# Editing a minibinder against PrtR

Our target is PrtR, an HTH-type transcriptional regulator from Pseudomonas.

Target sequence: MVGLDSTWLEKNDLSSDIITVPFLVEIEMSPRMEGRMPIAVNNEKKFPFSRSQLAAEGIKPDVARCVLVSDNSMGPVIPKGSVVGIDTSTIRVNNGDIYAVDHAGQLRVKQLYKLPGGGLRLRSFNRDEHSSEKFSHQVVLDPNDGITIIGRVFWISAFR

Starting binder: MRHFYNRSKRGLIYLLEEGDVKKALGVYESMALYAGRYEEYRKELAQIKSAFDKNTKEAFEKLVEKLKAN

Here is the predicted structure of the unmutated complex.
Amino acid sequence: MVGLDSTWLEKNDLSSDIITVPFLVEIEMSPRMEGRMPIAVNNEKKFPFSRSQLAAEGIKPDVARCVLVSDNSMGPVIPKGSVVGIDTSTIRVNNGDIYAVDHAGQLRVKQLYKLPGGGLRLRSFNRDEHSSEKFSHQVVLDPNDGITIIGRVFWISAFR
Amino acid sequence: MRHFYNRSKRGLIYLLEEGDVKKALGVYESMALYAGRYEEYRKELAQIKSAFDKNTKEAFEKLVEKLKAN
Repeated sequence: MVGLDSTWLEKNDLSSDIITVPFLVEIEMSPRMEGRMPIAVNNEKKFPFSRSQLAAEGIKPDVARCVLVSDNSMGPVIPKGSVVGIDTSTIRVNNGDIYAVDHAGQLRVKQLYKLPGGGLRLRSFNRDEHSSEKFSHQVVLDPNDGITIIGRVFWISAFR
Repeated sequence: MRHFYNRSKRGLIYLLEEGDVKKALGVYESMALYAGRYEEYRKELAQIKSAFDKNTKEAFEKLVEKLKAN
């Protein structure tokens, strides 16, 4: 409220490098609406990043989004509760990279691989070795069962 | 993309009819992120944006009628 001295302004110059990035969230299912709701931007929940660090990585702030990892499918590498940063401008699949995806209305984080013939393989890091999902393949052939790539994960933040 | 867009559009219509403008804006912003790079959706996305810029009940009602028509 009161005026700033030059020292405070110098600290605010560093604070001007800090931007906030909104989260993507799954919208709660309404009893009145059948089917899955879309994933939405939540402008009331944000995560801070350095603008200069994003620029150094080639990530434009206005297309960066965050996702809170809500399950253990990417554990222990990306544990439940992690925040991941997503570059939504990068949807081209590089084998082995990690992406946020909308899988039949569910927001998930998966390692992606291209298949011969144009399909995708979605891999979970969690190696519950008796799980039925070991190296399962998902092929985007049916529009109602399809997958939308939201963007490439460029940042992972977790307490260990 | 087409089925993701259509599902998002149905969700947008539902939320606007329920009066949940805040969640509806979040859905539009998600649609713009994913579909906005494709020319096919840009005109409709611009119409949606215009309604949010006006931010009136009348604008949203007109938008909903347009979206339901196509």

Every structure and binding outcome here comes from computation, not measurement.

## G11→A, S30→V and K66→E

We begin with G11→A, S30→V and K66→E, and predicted affinity increases. On binder helix 2, S30 donates a hydrogen bond to the backbone of target I39; valine gives that up and packs against target I39 and A40. On helix 1, alanine settles against target P38, which glycine only grazed. Position 66 has no lasting contact either way. Added nonpolar packing is a plausible reason, though we cannot credit one edit. This variant becomes the parent sequence, the best so far, on which we build.

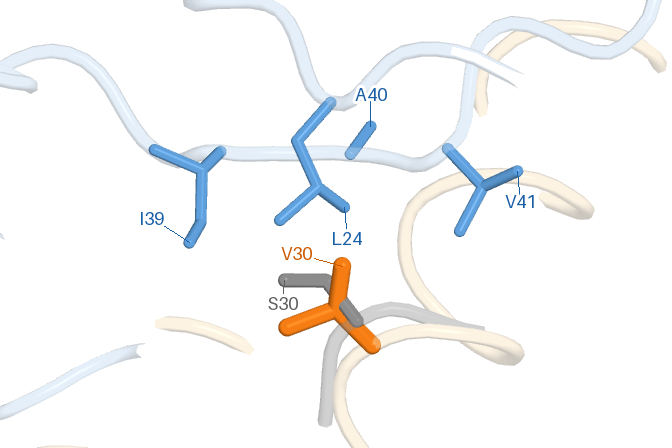
S30→V beside target L24, I39, A40 and V41, with the old side chain gray, the new one orange and target residues blue. These views use one predicted model apiece and draw its polar contacts as dashes; the text goes by what most predictions agree on, which may be fewer bonds.

## F4→Y, L15→I and G26→R

With F4→Y, L15→I and G26→R, predicted affinity decreases sharply, and no reliable binding pose emerges. In the parent sequence, F4 rests on target T148 and L15 on target M29, while G26 makes a backbone hydrogen bond with target V41. So close an approach may leave no room for arginine. We keep the parent sequence.

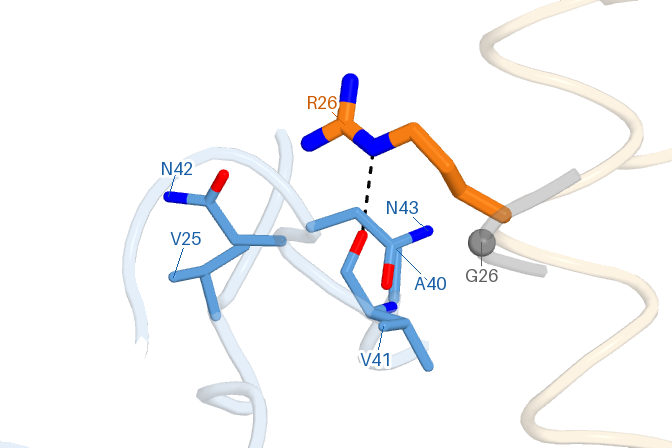
G26→R near target V25, A40, V41, N42 and N43.

## H3→I, Y14→F and L33→R

Next come H3→I, Y14→F and L33→R, which leave predicted affinity essentially unchanged. Isoleucine only skims target N144, where histidine packed. Phenylalanine keeps tyrosine's contact with target M29 but loses target S30 and M33. Arginine leaves target V63 and R65 to hydrogen-bond with the backbone of target T88. Gains and losses may cancel, and the edits are not kept.

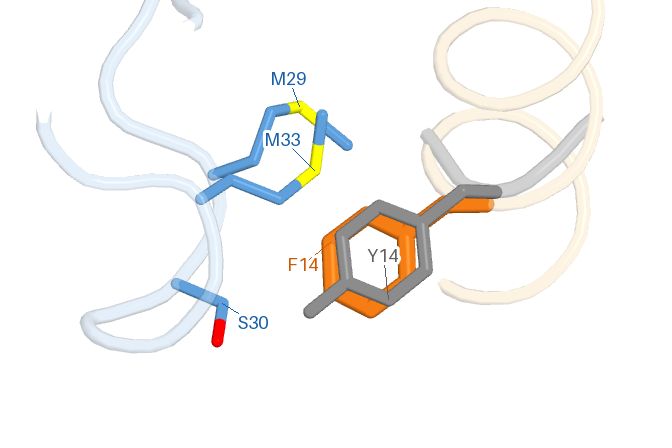
Y14→F with target M29, S30 and M33.

## Y34→L

Now a single edit, Y34→L: predicted affinity increases. Tyrosine, on helix 2, touches target T88 and I150 and hydrogen-bonds to the latter's backbone. Leucine retains only the packing on I150. But look at the neighbors: binder V30 now reaches target V41, and binder R37 meets target I91 and bonds to the backbone of target T88. The smaller side chain may let the helix seat better. We carry L34 forward.

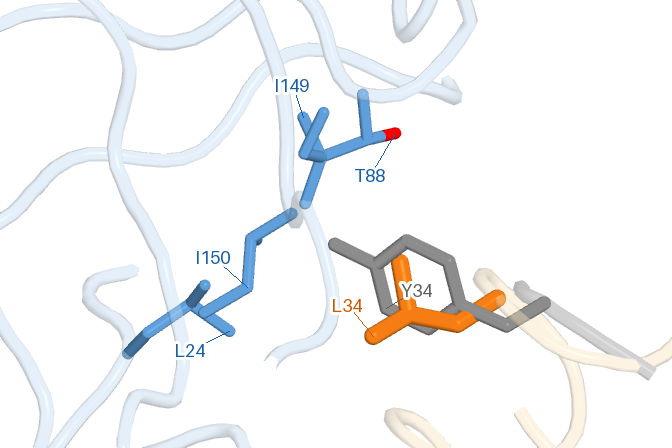
Y34→L among target L24, T88, I149 and I150.

## A11→L, L15→V and E29→D

When we combine A11→L, L15→V and E29→D, predicted affinity decreases steeply. Leucine 11 extends beyond target P38 to I27 and M29, while valine 15 falls short of that methionine. Aspartate trades glutamate's hydrogen bond with target N43 for a salt bridge with target R65. Binder Y14 also loses target M33, and binder V30 loses target V41. Perhaps bulk at position 11 props the helices away. We discard this variant.

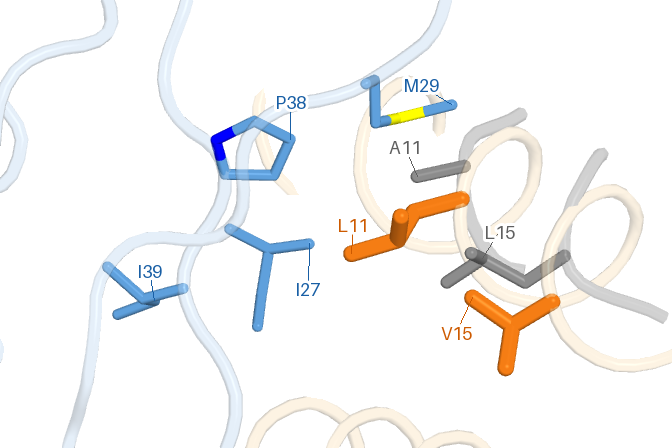
A11→L and L15→V with target I27, M29, P38 and I39.

## R10→Y, A11→L and V27→W

For R10→Y, A11→L and V27→W, we see a large decrease in predicted affinity, without a dependable pose. In the parent sequence, R10 brushes target M33 and E34, A11 sits on target P38, and V27 lightly touches target I27, I39 and A40. Leucine and tryptophan could overfill the space between binder and target. None of these edits stays.

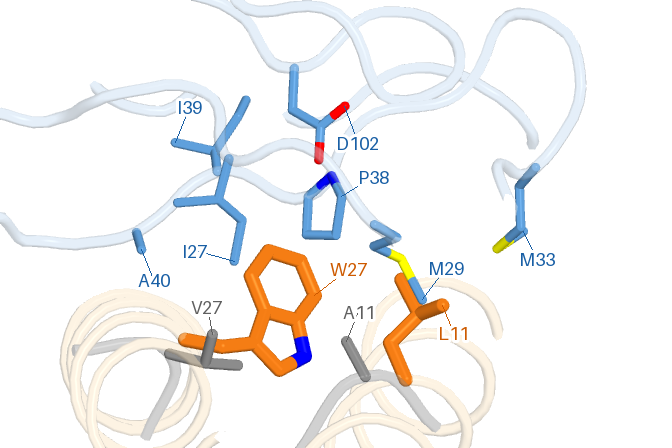
A11→L and V27→W amid target I27, M29, M33, P38, I39, A40 and D102.

## R7→M, Y14→E and E29→W

Under R7→M, Y14→E and E29→W, predicted affinity decreases greatly, and the pose is too uncertain to read. Consider what we remove: R7's salt bridge with target D102, Y14's ring against target M29 and M33, and E29's hydrogen bond with target N43. A charged glutamate would seem a poor partner for methionines, but any of these edits could contribute. The parent sequence stands.

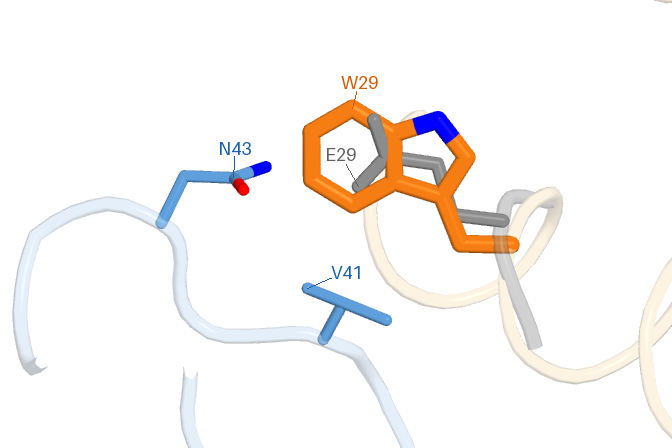
E29→W near target V41 and N43, with the variant laid onto the parent sequence's pose.

## H3→L, K23→M and E29→K

We try H3→L, K23→M and E29→K, and predicted affinity decreases. Position 3 remains peripheral, and methionine packs on target I27 as lysine did. Lysine 29 still touches target V41 but lacks glutamate's hydrogen bond to target N43. That loss may matter, as may binder Y14 and L15 slipping off target M33 and M29, respectively. We set these edits aside.

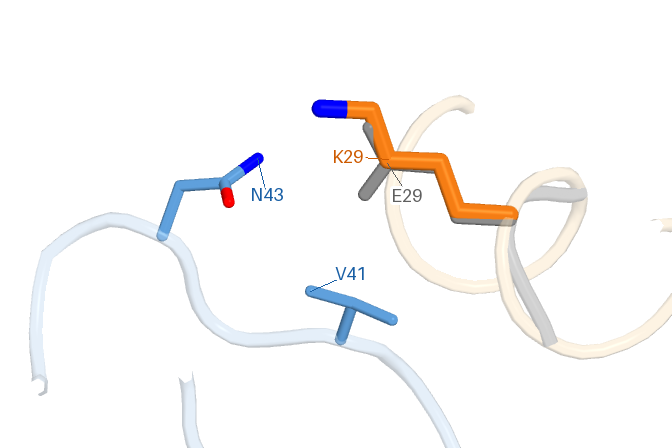
E29→K beside target V41 and N43.

## F4→V, R7→M and Y14→H

F4→V, R7→M and Y14→H together decrease predicted affinity. Valine keeps target T148 but, unlike phenylalanine, misses target D102. Methionine avoids arginine's like-charge encounter with target R36, yet forfeits the salt bridge to D102. Histidine preserves the methionine packing and hydrogen-bonds to target S30. Losing hold of D102 is therefore a reasonable suspect, and we stay with the parent sequence.

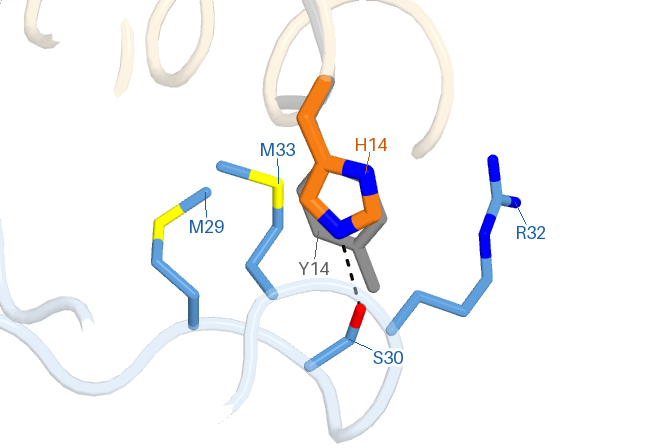
Y14→H with target M29, S30, R32 and M33.

## H3→N, L15→I and E18→D

Staying on helix 1, we make H3→N, L15→I and E18→D, and predicted affinity increases. Asparagine is marginal to the interface, like histidine, and isoleucine keeps leucine's contact with target M29. Aspartate forms a salt bridge with target R32, where the parent sequence's glutamate has no stable partner. Binder R10 and A11 also gain packing on target M33, suggesting a snugger helix. All three edits enter the parent sequence.

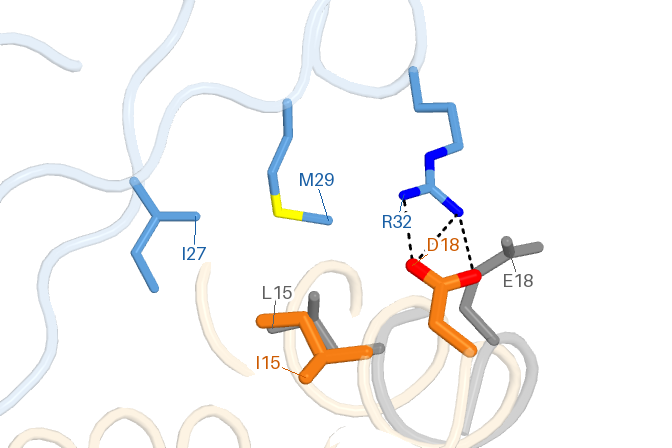
L15→I and E18→D near target I27, M29 and R32.

## I48→M, D53→E and F60→Y

Moving to helices 3 and 4, we test I48→M, D53→E and F60→Y. Predicted affinity decreases. None of these positions holds a target contact before or after. Binder R7 and A11 lose packing on target R36 and M33, respectively, but the contacts do not tell us why. We leave these edits behind.

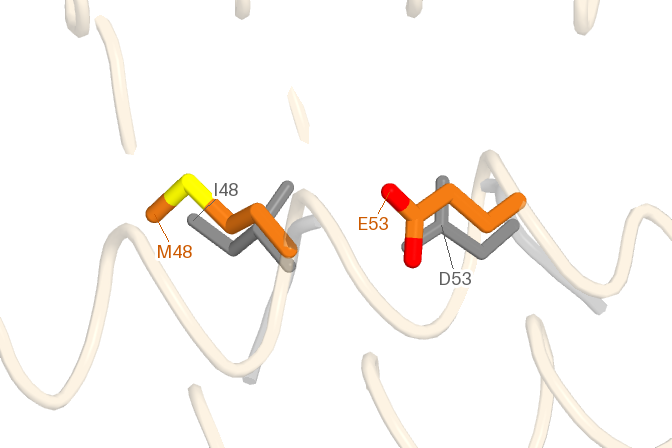
I48→M and D53→E, with no target residue close enough to draw.

## F4→Y, L33→H and Y38→F

A large decrease in predicted affinity follows F4→Y, L33→H and Y38→F. Tyrosine 4 retains target T148 but loses target D102. Histidine hydrogen-bonds to target T88 while abandoning leucine's packing on target V63 and R65. Loop position 38 loses its faint touch on target I91. The new hydrogen bonding apparently cannot offset the losses, so the parent sequence remains.

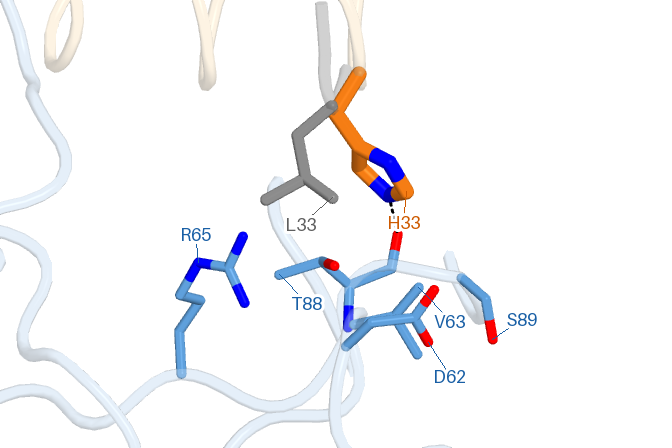
L33→H among target D62, V63, R65, T88 and S89.

## R10→Q, Y14→Q and L33→N

What about R10→Q, Y14→Q and L33→N? Predicted affinity decreases. Glutamine 10 loses arginine's salt bridge with target E34 and its packing on target M33. Glutamine 14 holds target M29 but lets go of R32 and M33. Asparagine bonds to target T88 and leaves V63 and R65. These amides probably cover too little of the surface, and we drop them.

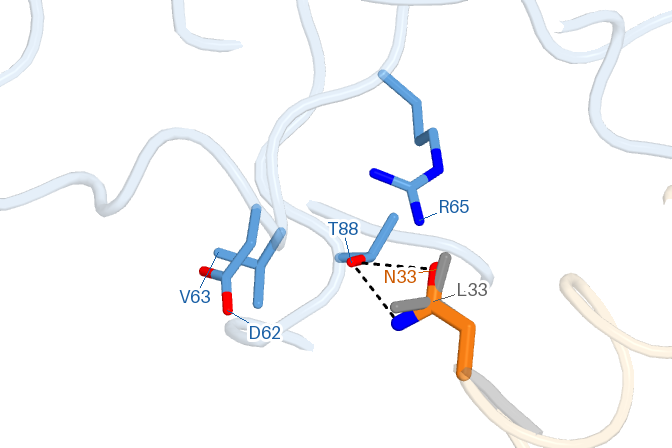
L33→N beside target D62, V63, R65 and T88.

## F60→Y

With F60→Y alone, predicted affinity holds about steady. Neither ring on helix 4 engages the target. This suggests that the earlier decrease involving F60→Y needed I48→M, D53→E or both. We retain phenylalanine.

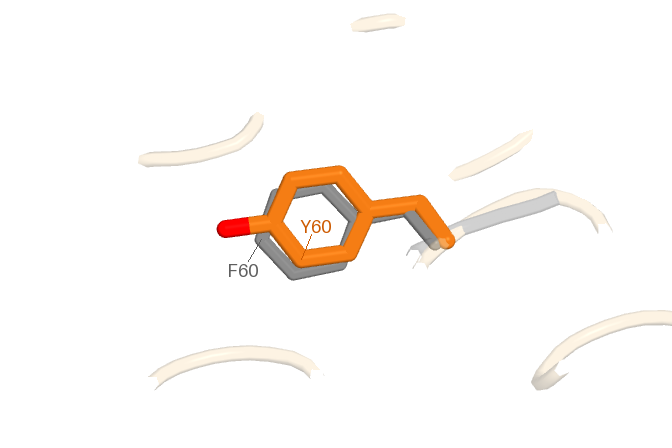
F60→Y, with no target residue near enough to show.

## F4→G, I15→V and V30→I

Take F4→G, I15→V and V30→I: predicted affinity decreases markedly. Glycine surrenders target D102 and T148, and valine again misses target M29. Isoleucine 30 touches target L24 in place of I39, A40 and V41. The whole pose shifts, plausibly from lost anchors and extra bulk, and new salt bridges to target R32 and R65 do not rescue it. Nothing carries forward.

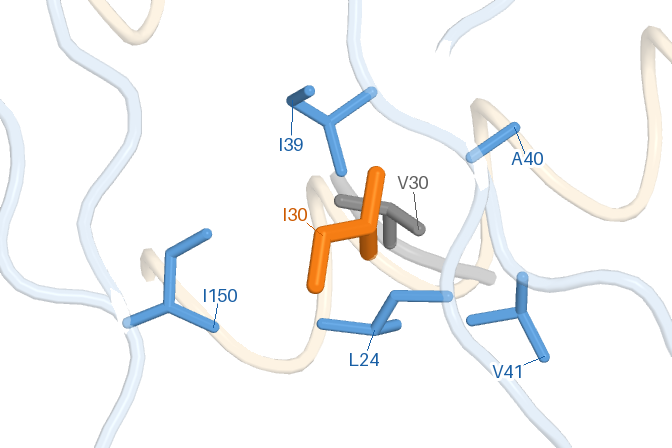
V30→I with target L24, I39, A40, V41 and I150.

## D18→Y, K23→N and L33→A

On making D18→Y, K23→N and L33→A, we find that predicted affinity decreases. Tyrosine removes the salt bridge with target R32, while asparagine keeps lysine's contact with target I27. Alanine is too short to reach target V63, R65 or T88. Either loss could explain the result, and the parent sequence is retained.

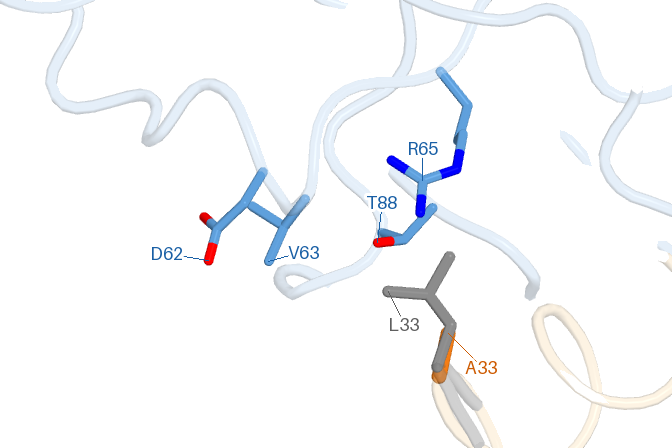
L33→A near target D62, V63, R65 and T88.

## What PrtR wants from a binder

Our best design carries H3→N, G11→A, L15→I, E18→D, S30→V, Y34→L and K66→E. Its predicted affinity is far higher than at the start, and its modelled interface is confident.

Final binder: MRNFYNRSKRALIYILEDGDVKKALGVYEVMALLAGRYEEYRKELAQIKSAFDKNTKEAFEKLVEELKAN

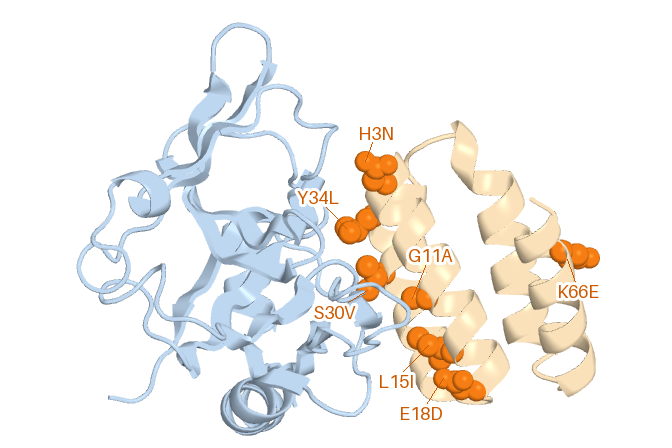
The final complex, with the target pale blue, the binder pale orange and side chains that differ from the start as orange spheres.

On binder helix 1, the predictions favor a nonpolar face toward target M29, M33 and P38: small A11, an aromatic at 14, and isoleucine or leucine at 15. F4 covers target D102 and T148. Around them, binder R7, R10 and D18 complement the charges of target D102, E34 and R32.

On helix 2, they favor G26 and V30 against the target's I39 to V41 strand, E29 toward target N43, and L34 on target I150, followed by R37 reaching target T88. Position 33 suits leucine, though arginine appears tolerated.

The predictions disfavor variants with more bulk at binder positions 11, 26, 27 or 30, shorter side chains at 4, 15 or 33, tyrosine at 4, or broken salt bridges. Because those edits came in groups, treat each as a caution. Overall, the models favor closely fitted nonpolar side chains bordered by complementary charges.